# Minibinder variants against a HAD family hydrolase

The target was a hydrolase of the haloacid dehalogenase (HAD) family, or possibly one domain of it. Its binding site was an exposed β-strand together with the loops and helices on either side.

Target sequence: MKTILVDAVQTFVIEDAGIFGEMQDLLERYPNKKIILTNANDEEMEKFGLHDMPYPVFTLKHEPDKTDPKFFKTMLKNFNLQAQDVIYFEHNPEAVKSAQSVGITAYHYDAEERDLEALKRFLDENA

Starting sequence of the 65-residue minibinder: MDLVERALELARRRAAARLAAGEDRIAVTVEVEADDDDGPRGVDVVLYRSRDGRPRYALAFLRRQ

This is the structural model for those sequences.
Amino acid sequence: MKTILVDAVQTFVIEDAGIFGEMQDLLERYPNKKIILTNANDEEMEKFGLHDMPYPVFTLKHEPDKTDPKFFKTMLKNFNLQAQDVIYFEHNPEAVKSAQSVGITAYHYDAEERDLEALKRFLDENA
Amino acid sequence: MDLVERALELARRRAAARLAAGEDRIAVTVEVEADDDDGPRGVDVVLYRSRDGRPRYALAFLRRQ
Repeated sequence: MKTILVDAVQTFVIEDAGIFGEMQDLLERYPNKKIILTNANDEEMEKFGLHDMPYPVFTLKHEPDKTDPKFFKTMLKNFNLQAQDVIYFEHNPEAVKSAQSVGITAYHYDAEERDLEALKRFLDENA
Repeated sequence: MDLVERALELARRRAAARLAAGEDRIAVTVEVEADDDDGPRGVDVVLYRSRDGRPRYALAFLRRQ
């Protein structure tokens, strides 16, 4: 069973609106563990309400950002996970490429379209 | 035990009195030792309860000095 890695701002959290409720409802259909991955520092954690999430939150406070593959290498190491143990979805295509470069199966979620049916297909096929 | 679990255990221990007092959000910084030769890592841990009442956490692994 895969761990589902979830992007925070512009994906699970909509800026100025909080949690994207329909996305949370979708993720709750899967018994898989979920971990929210963010670049947020302390100020951003408060700004975006990332201390009120229904899932654990992991950050390196921009040192480095998710666009650097070292973010994912560190995350996997710290959770004692291998790349094949996780799947990921993320709005920033550069972070998607970063995760893919370390062997993570990753889906580019379009934050403008908010296509939850496409996300559901990704989760059904890979989770 | 992985580094995340070790950081959480230390944080819960340090936060025990505040948790017993019913605090809803507790922030502590702990140090964990990695098995490699990189030395100890500082970890900021926030322990909180989600809206469904379940204990949750947020972790930030800090840059080594």

The target's strand comprised V57, F58 and T59. It was preceded by a loop running from H51 to P56 and followed by L60 and K61. Target D42, M45 and E46 formed one flank of the site, and T74, K77, N78, F79 and N80 formed the other. The starting binder laid its third strand alongside the target's strand, with its N-terminus near target N78.

All structures and effects on binding were computed by a predictive model, and none was measured. Each trial was compared with the parent sequence, meaning the best design up to that point. Mutations always refer to binder positions.

1. A58W, in the binder's third strand, was predicted to be harmful. The alanine had made only glancing contact with target M45, H51 and V57. With tryptophan there, the binder could not be placed reliably on the target, so there were no new contacts to interpret. A likely explanation was that the indole did not fit in the space beside the paired strands. The parent sequence kept A58.

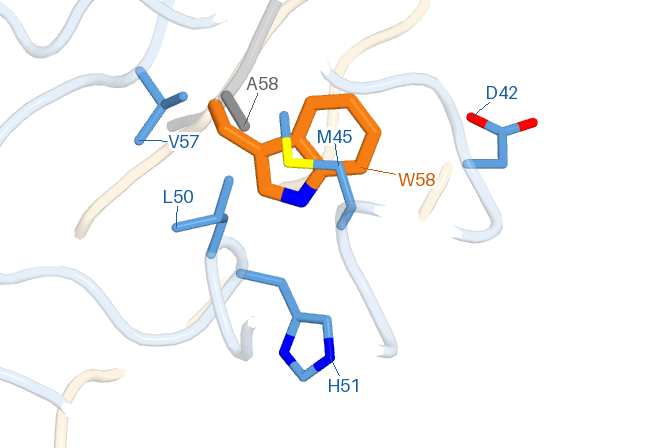
Binder mutation A58W, with the old side chain in gray, the new one in orange, and target D42, M45, L50, H51 and V57 in blue. These views use one predicted model apiece and draw its polar contacts as dashes; a bond that most other predictions lack is treated as absent in the text.

2. V4A, in the first helix, was harmful in the prediction. Valine had rested against target N78 and F79 and formed a backbone hydrogen bond with N78. Alanine preserved that bond and the contact with F79 but no longer fitted closely against N78. Removing two methyl groups probably left this patch less well covered, and V4 was retained.

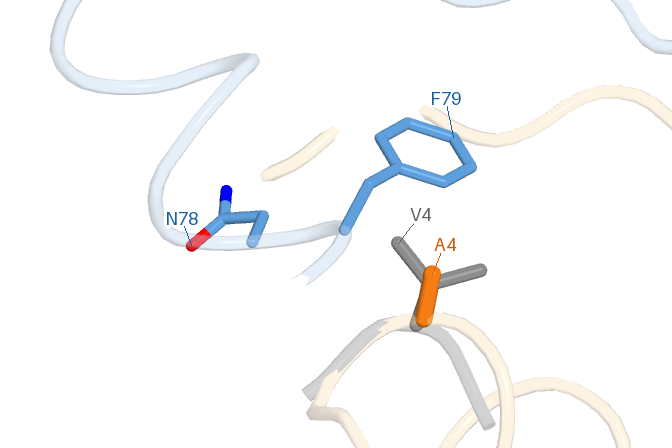
Binder mutation V4A beside target N78 and F79.

3. R41W, in the second strand, was predicted to be helpful. Arginine had had no lasting contact with the target, whereas tryptophan lay against target T74. Elsewhere, binder R63 lost its contact and salt bridge with target E63. A broad indole ring can cover the methyl group of a threonine, and this new packing apparently outweighed the lost ion pair. R41W entered the parent sequence.

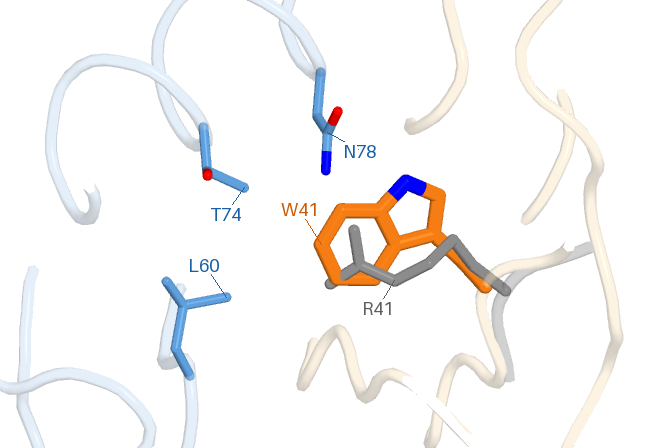
Binder mutation R41W with target L60, T74 and N78.

4. D2S/V46S, which changed the N-terminal loop and the second strand, was predicted to be a helpful pair. Binder D2 had touched target F79 and N80, and S2 kept only the contact with F79. At position 46, valine had leaned on target H51, and serine formed a hydrogen bond with it instead. A small hydroxyl-bearing side chain is a reasonable partner for histidine, but neither mutation was tried alone, so the gain could not be assigned to one of them. Both were carried forward.

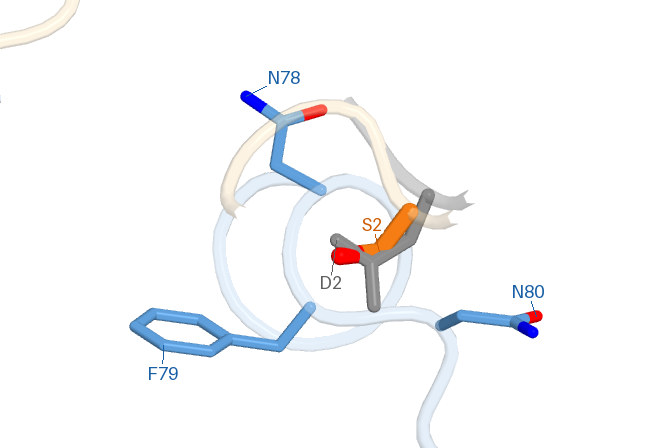
Binder mutation D2S near target N78, F79 and N80.

5. R25I/F61Y, in the first and third strands, was predicted to be very harmful. Binder R25 had formed a salt bridge with target E46 and lain against H51. Binder F61 had sat against target F58 and N78, with a backbone hydrogen bond to T59. The double mutant had no dependable bound arrangement. Isoleucine removed the charge needed for the salt bridge, and tyrosine added a polar group to a ring in the interface, but this trial could not separate the two effects. Neither mutation was kept.

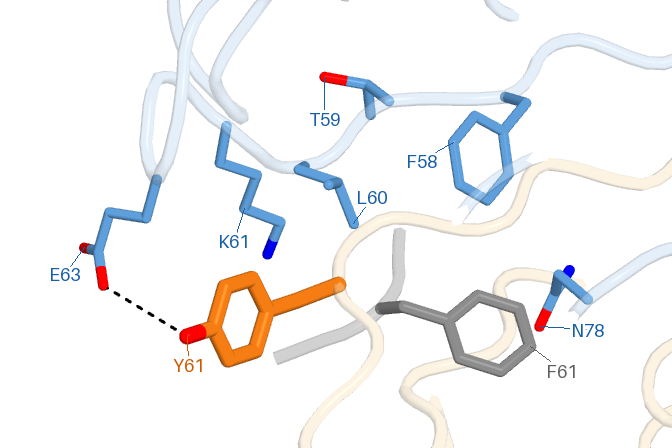
Binder mutation F61Y, from the R25I/F61Y pair, with target F58, T59, L60, K61, E63 and N78.

6. F61Y on its own was also predicted to be very harmful. Tyrosine kept the contacts with target F58 and N78 and the backbone bond to T59, so the contacts did not explain the loss. The added hydroxyl may have been crowded, or shielded from water without a good partner. This mutation was enough to cause a large predicted loss, which left the effect of R25I unknown. The parent sequence kept F61.

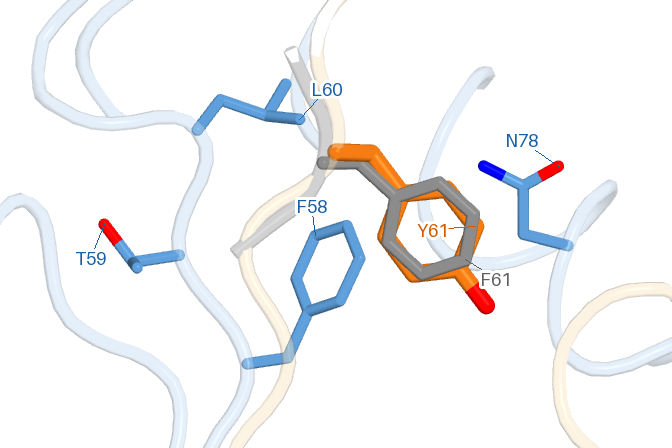
The single binder mutation F61Y with target F58, T59, L60 and N78.

7. R51K, in a binder loop, was predicted to be harmless, leaving the design about level with the parent sequence. Neither arginine nor lysine held a persistent contact with the target. The exchange preserved a positive charge on a long, flexible side chain, which was consistent with the lack of change. It was not carried forward.

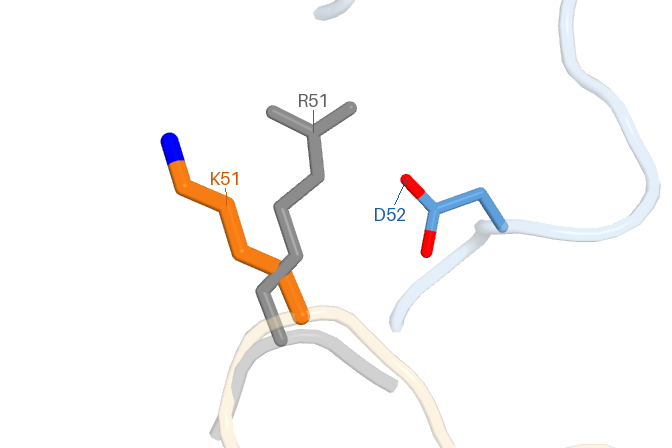
Binder mutation R51K and target D52.

8. For L47Y, in the second strand, the predicted effect was harmful. Neither residue engaged the target in a sustained way, but the neighboring binder S46 lost its hydrogen bond to target H51. Adjacent side chains in a strand point to opposite faces of the sheet, so the larger tyrosine may have disturbed the binder's own packing and shifted S46 indirectly. L47 stayed.

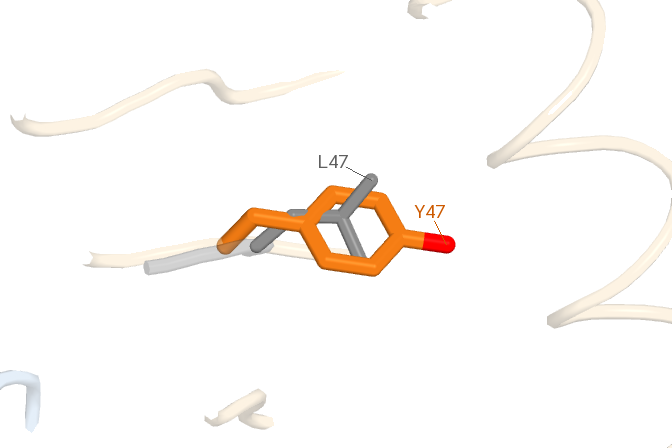
Binder mutation L47Y, with no target residue close enough to be drawn.

9. S2F, in the N-terminal loop, was predicted to be harmful. Serine had sat against target F79, while phenylalanine only grazed target N78 and N80. Binder L3 also lost its backbone hydrogen bond with N78. The bulky ring seemed to displace the start of the helix without finding a useful surface of its own. The parent sequence retained S2.

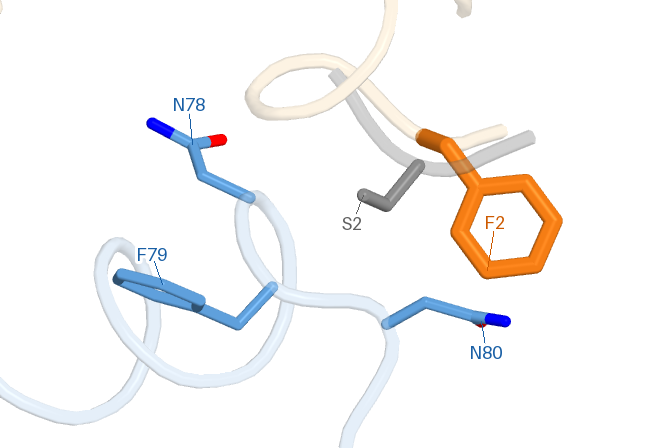
Binder mutation S2F near target N78, F79 and N80.

10. Y57I, in the third strand, came out as harmful in the prediction. Tyrosine had lain against target P56 and formed a backbone hydrogen bond with target V57. Isoleucine lost both interactions and merely brushed target Y55. Aromatic rings stack well on proline, and the shorter, branched side chain probably could not hold this end of the strand in place. The mutation was dropped.

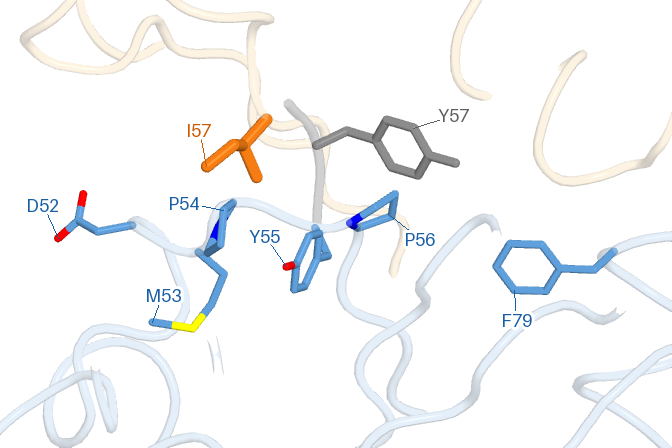
Binder mutation Y57I with target residues D52 through P56 and F79.

11. F61M was predicted to be harmful. Like phenylalanine, methionine contacted target F58 and N78 and kept the backbone bond to T59, so no lost contact accounted for the result. A flexible thioether may have filled this space less well than a flat, rigid ring. Together with the larger penalty for tyrosine, this suggested a preference for an aromatic side chain without a polar tip. F61 again remained.

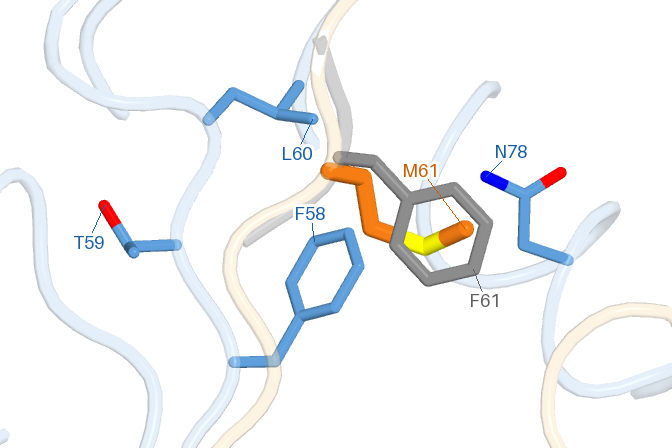
Binder mutation F61M with target F58, T59, L60 and N78.

12. Y57M had a harmful predicted effect. Methionine still reached target P56, but the backbone hydrogen bond with target V57 was lost. Both nonaromatic replacements had now given up that bond, so touching the proline was apparently not sufficient. The tyrosine ring may have helped to position the backbone for strand pairing, and it stayed in the parent sequence.

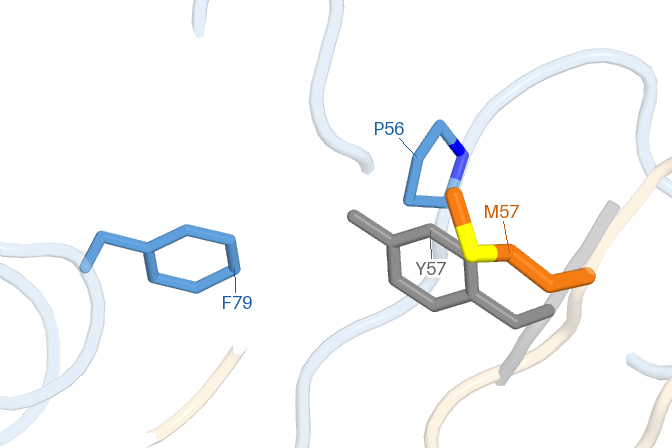
Binder mutation Y57M beside target P56 and F79.

13. Y48V, in the second strand, was predicted to be helpful. Tyrosine had pressed against target H51 and D52 and hydrogen-bonded to the backbone of M53, whereas valine made only faint contact with H51 and D52. Nearby, binder R54 gained a salt bridge with target E28. Binder R56 exchanged its packing and hydrogen bond with target P54 for a salt bridge with target D52. The smaller side chain may have let this part of the binder settle so that the arginines could reach acidic partners. Y48V joined the parent sequence.

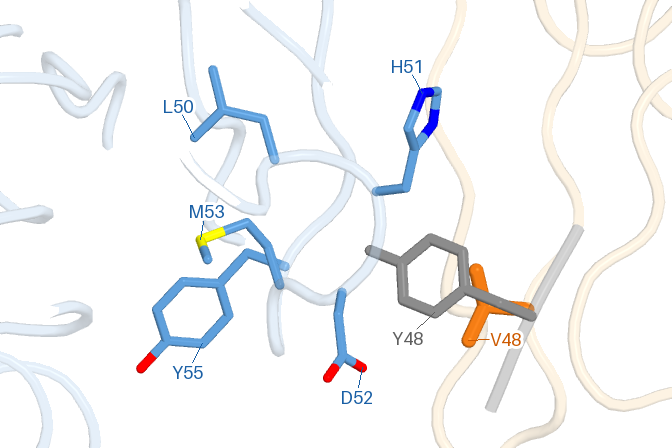
Binder mutation Y48V with target L50, H51, D52, M53 and Y55.

14. L3F, in the first helix, was predicted to be strongly harmful. Phenylalanine still touched target N78 but lost the backbone hydrogen bond that leucine had made with it. Farther away, binder S46 lost contact with target H51, and the salt bridge between binder R56 and target D52 disappeared, although binder F61 gained a contact with target L60. These scattered changes suggested that the larger ring shifted the binder across the site. L3 was kept.

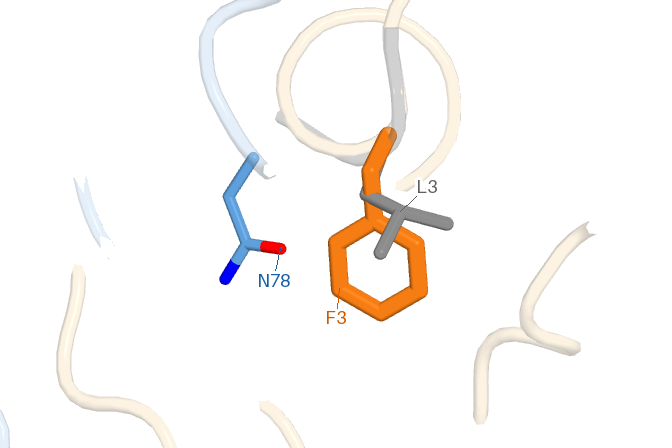
Binder mutation L3F next to target N78.

15. A60L, in the third strand, was very harmful according to the prediction. Alanine had fitted against target K61, while leucine only skimmed target V57 and T59. Binder Y57 lost its backbone bond with target V57, and the salt bridges from binder R54 and R56 to target E28 and D52 were lost too. Positions 58 and 60 shared a face of the binder's strand, and the results at both suggested little room there for a large side chain. The parent sequence kept A60.

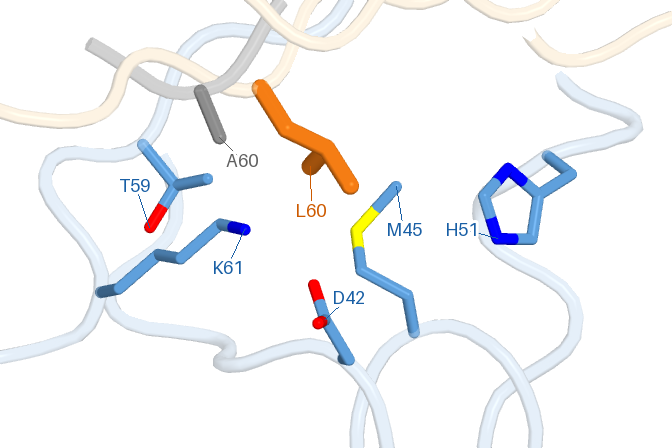
Binder mutation A60L with target D42, M45, H51, T59 and K61.

16. L59I, in the middle of the third strand, was predicted to be helpful. Leucine had formed backbone hydrogen bonds with target V57 and T59. Isoleucine preserved them and added a close contact with target F58. Its β-branched side chain favors an extended backbone, so it may have supported the strand pairing while also fitting better against the ring. L59I was carried forward.

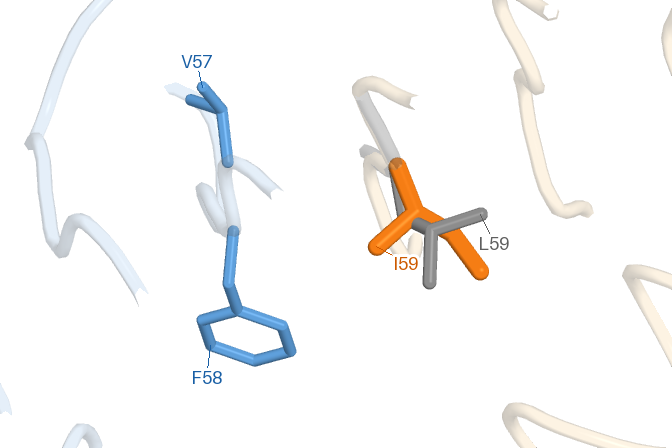
Binder mutation L59I beside target V57 and F58.

The best design was the product of trial 16 and carried D2S/R41W/V46S/Y48V/L59I. It was predicted to be far better than the starting design, and its interface was modelled with confidence.

Final sequence: MSLVERALELARRRAAARLAAGEDRIAVTVEVEADDDDGPWGVDVSLVRSRDGRPRYAIAFLRRQ

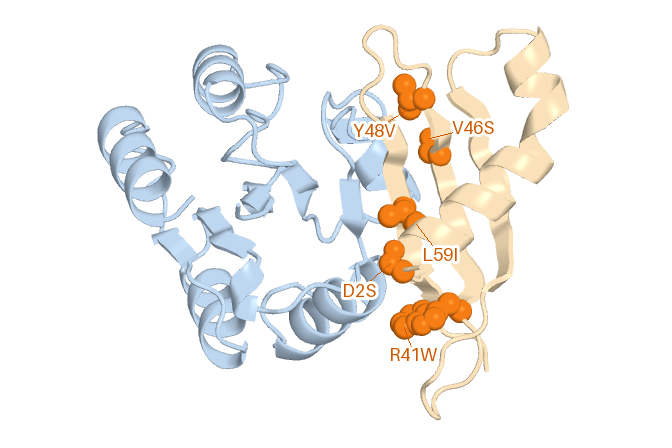
The whole final complex, with the target in pale blue, the binder in pale orange, and the side chains that differ from the start as orange spheres.

The predictions favored a binder whose third strand paired with the target's exposed strand, through backbone hydrogen bonds from binder positions 57, 59 and 61 to target V57 and T59. Among the side chains tried, the best were tyrosine at 57 against target P56, isoleucine at 59 against target F58, and phenylalanine at 61 against target F58 and N78. The intervening binder positions, 58 and 60, did better as alanine than with the larger residues tested.

Around that strand, the predictions favored binder L3 and V4 against target N78, with V4 also reaching F79, and a tryptophan at 41 against target T74. Serines at binder positions 2 and 46 were favored as a pair, and valine was preferred to tyrosine at 48. In the final model, binder R56 hydrogen-bonded to the backbone of target M53, and binder R25, D36, D44 and R54 formed salt bridges with target E46, K77, K61 and E28, respectively, although none of these charges was tested alone.

The changes to avoid, as predicted, were added bulk at binder positions 58 and 60, aromatic rings at 2, 3 and 47, a shorter side chain at 4, loss of the ring at 57 or 61, and a hydroxyl on the ring at 61.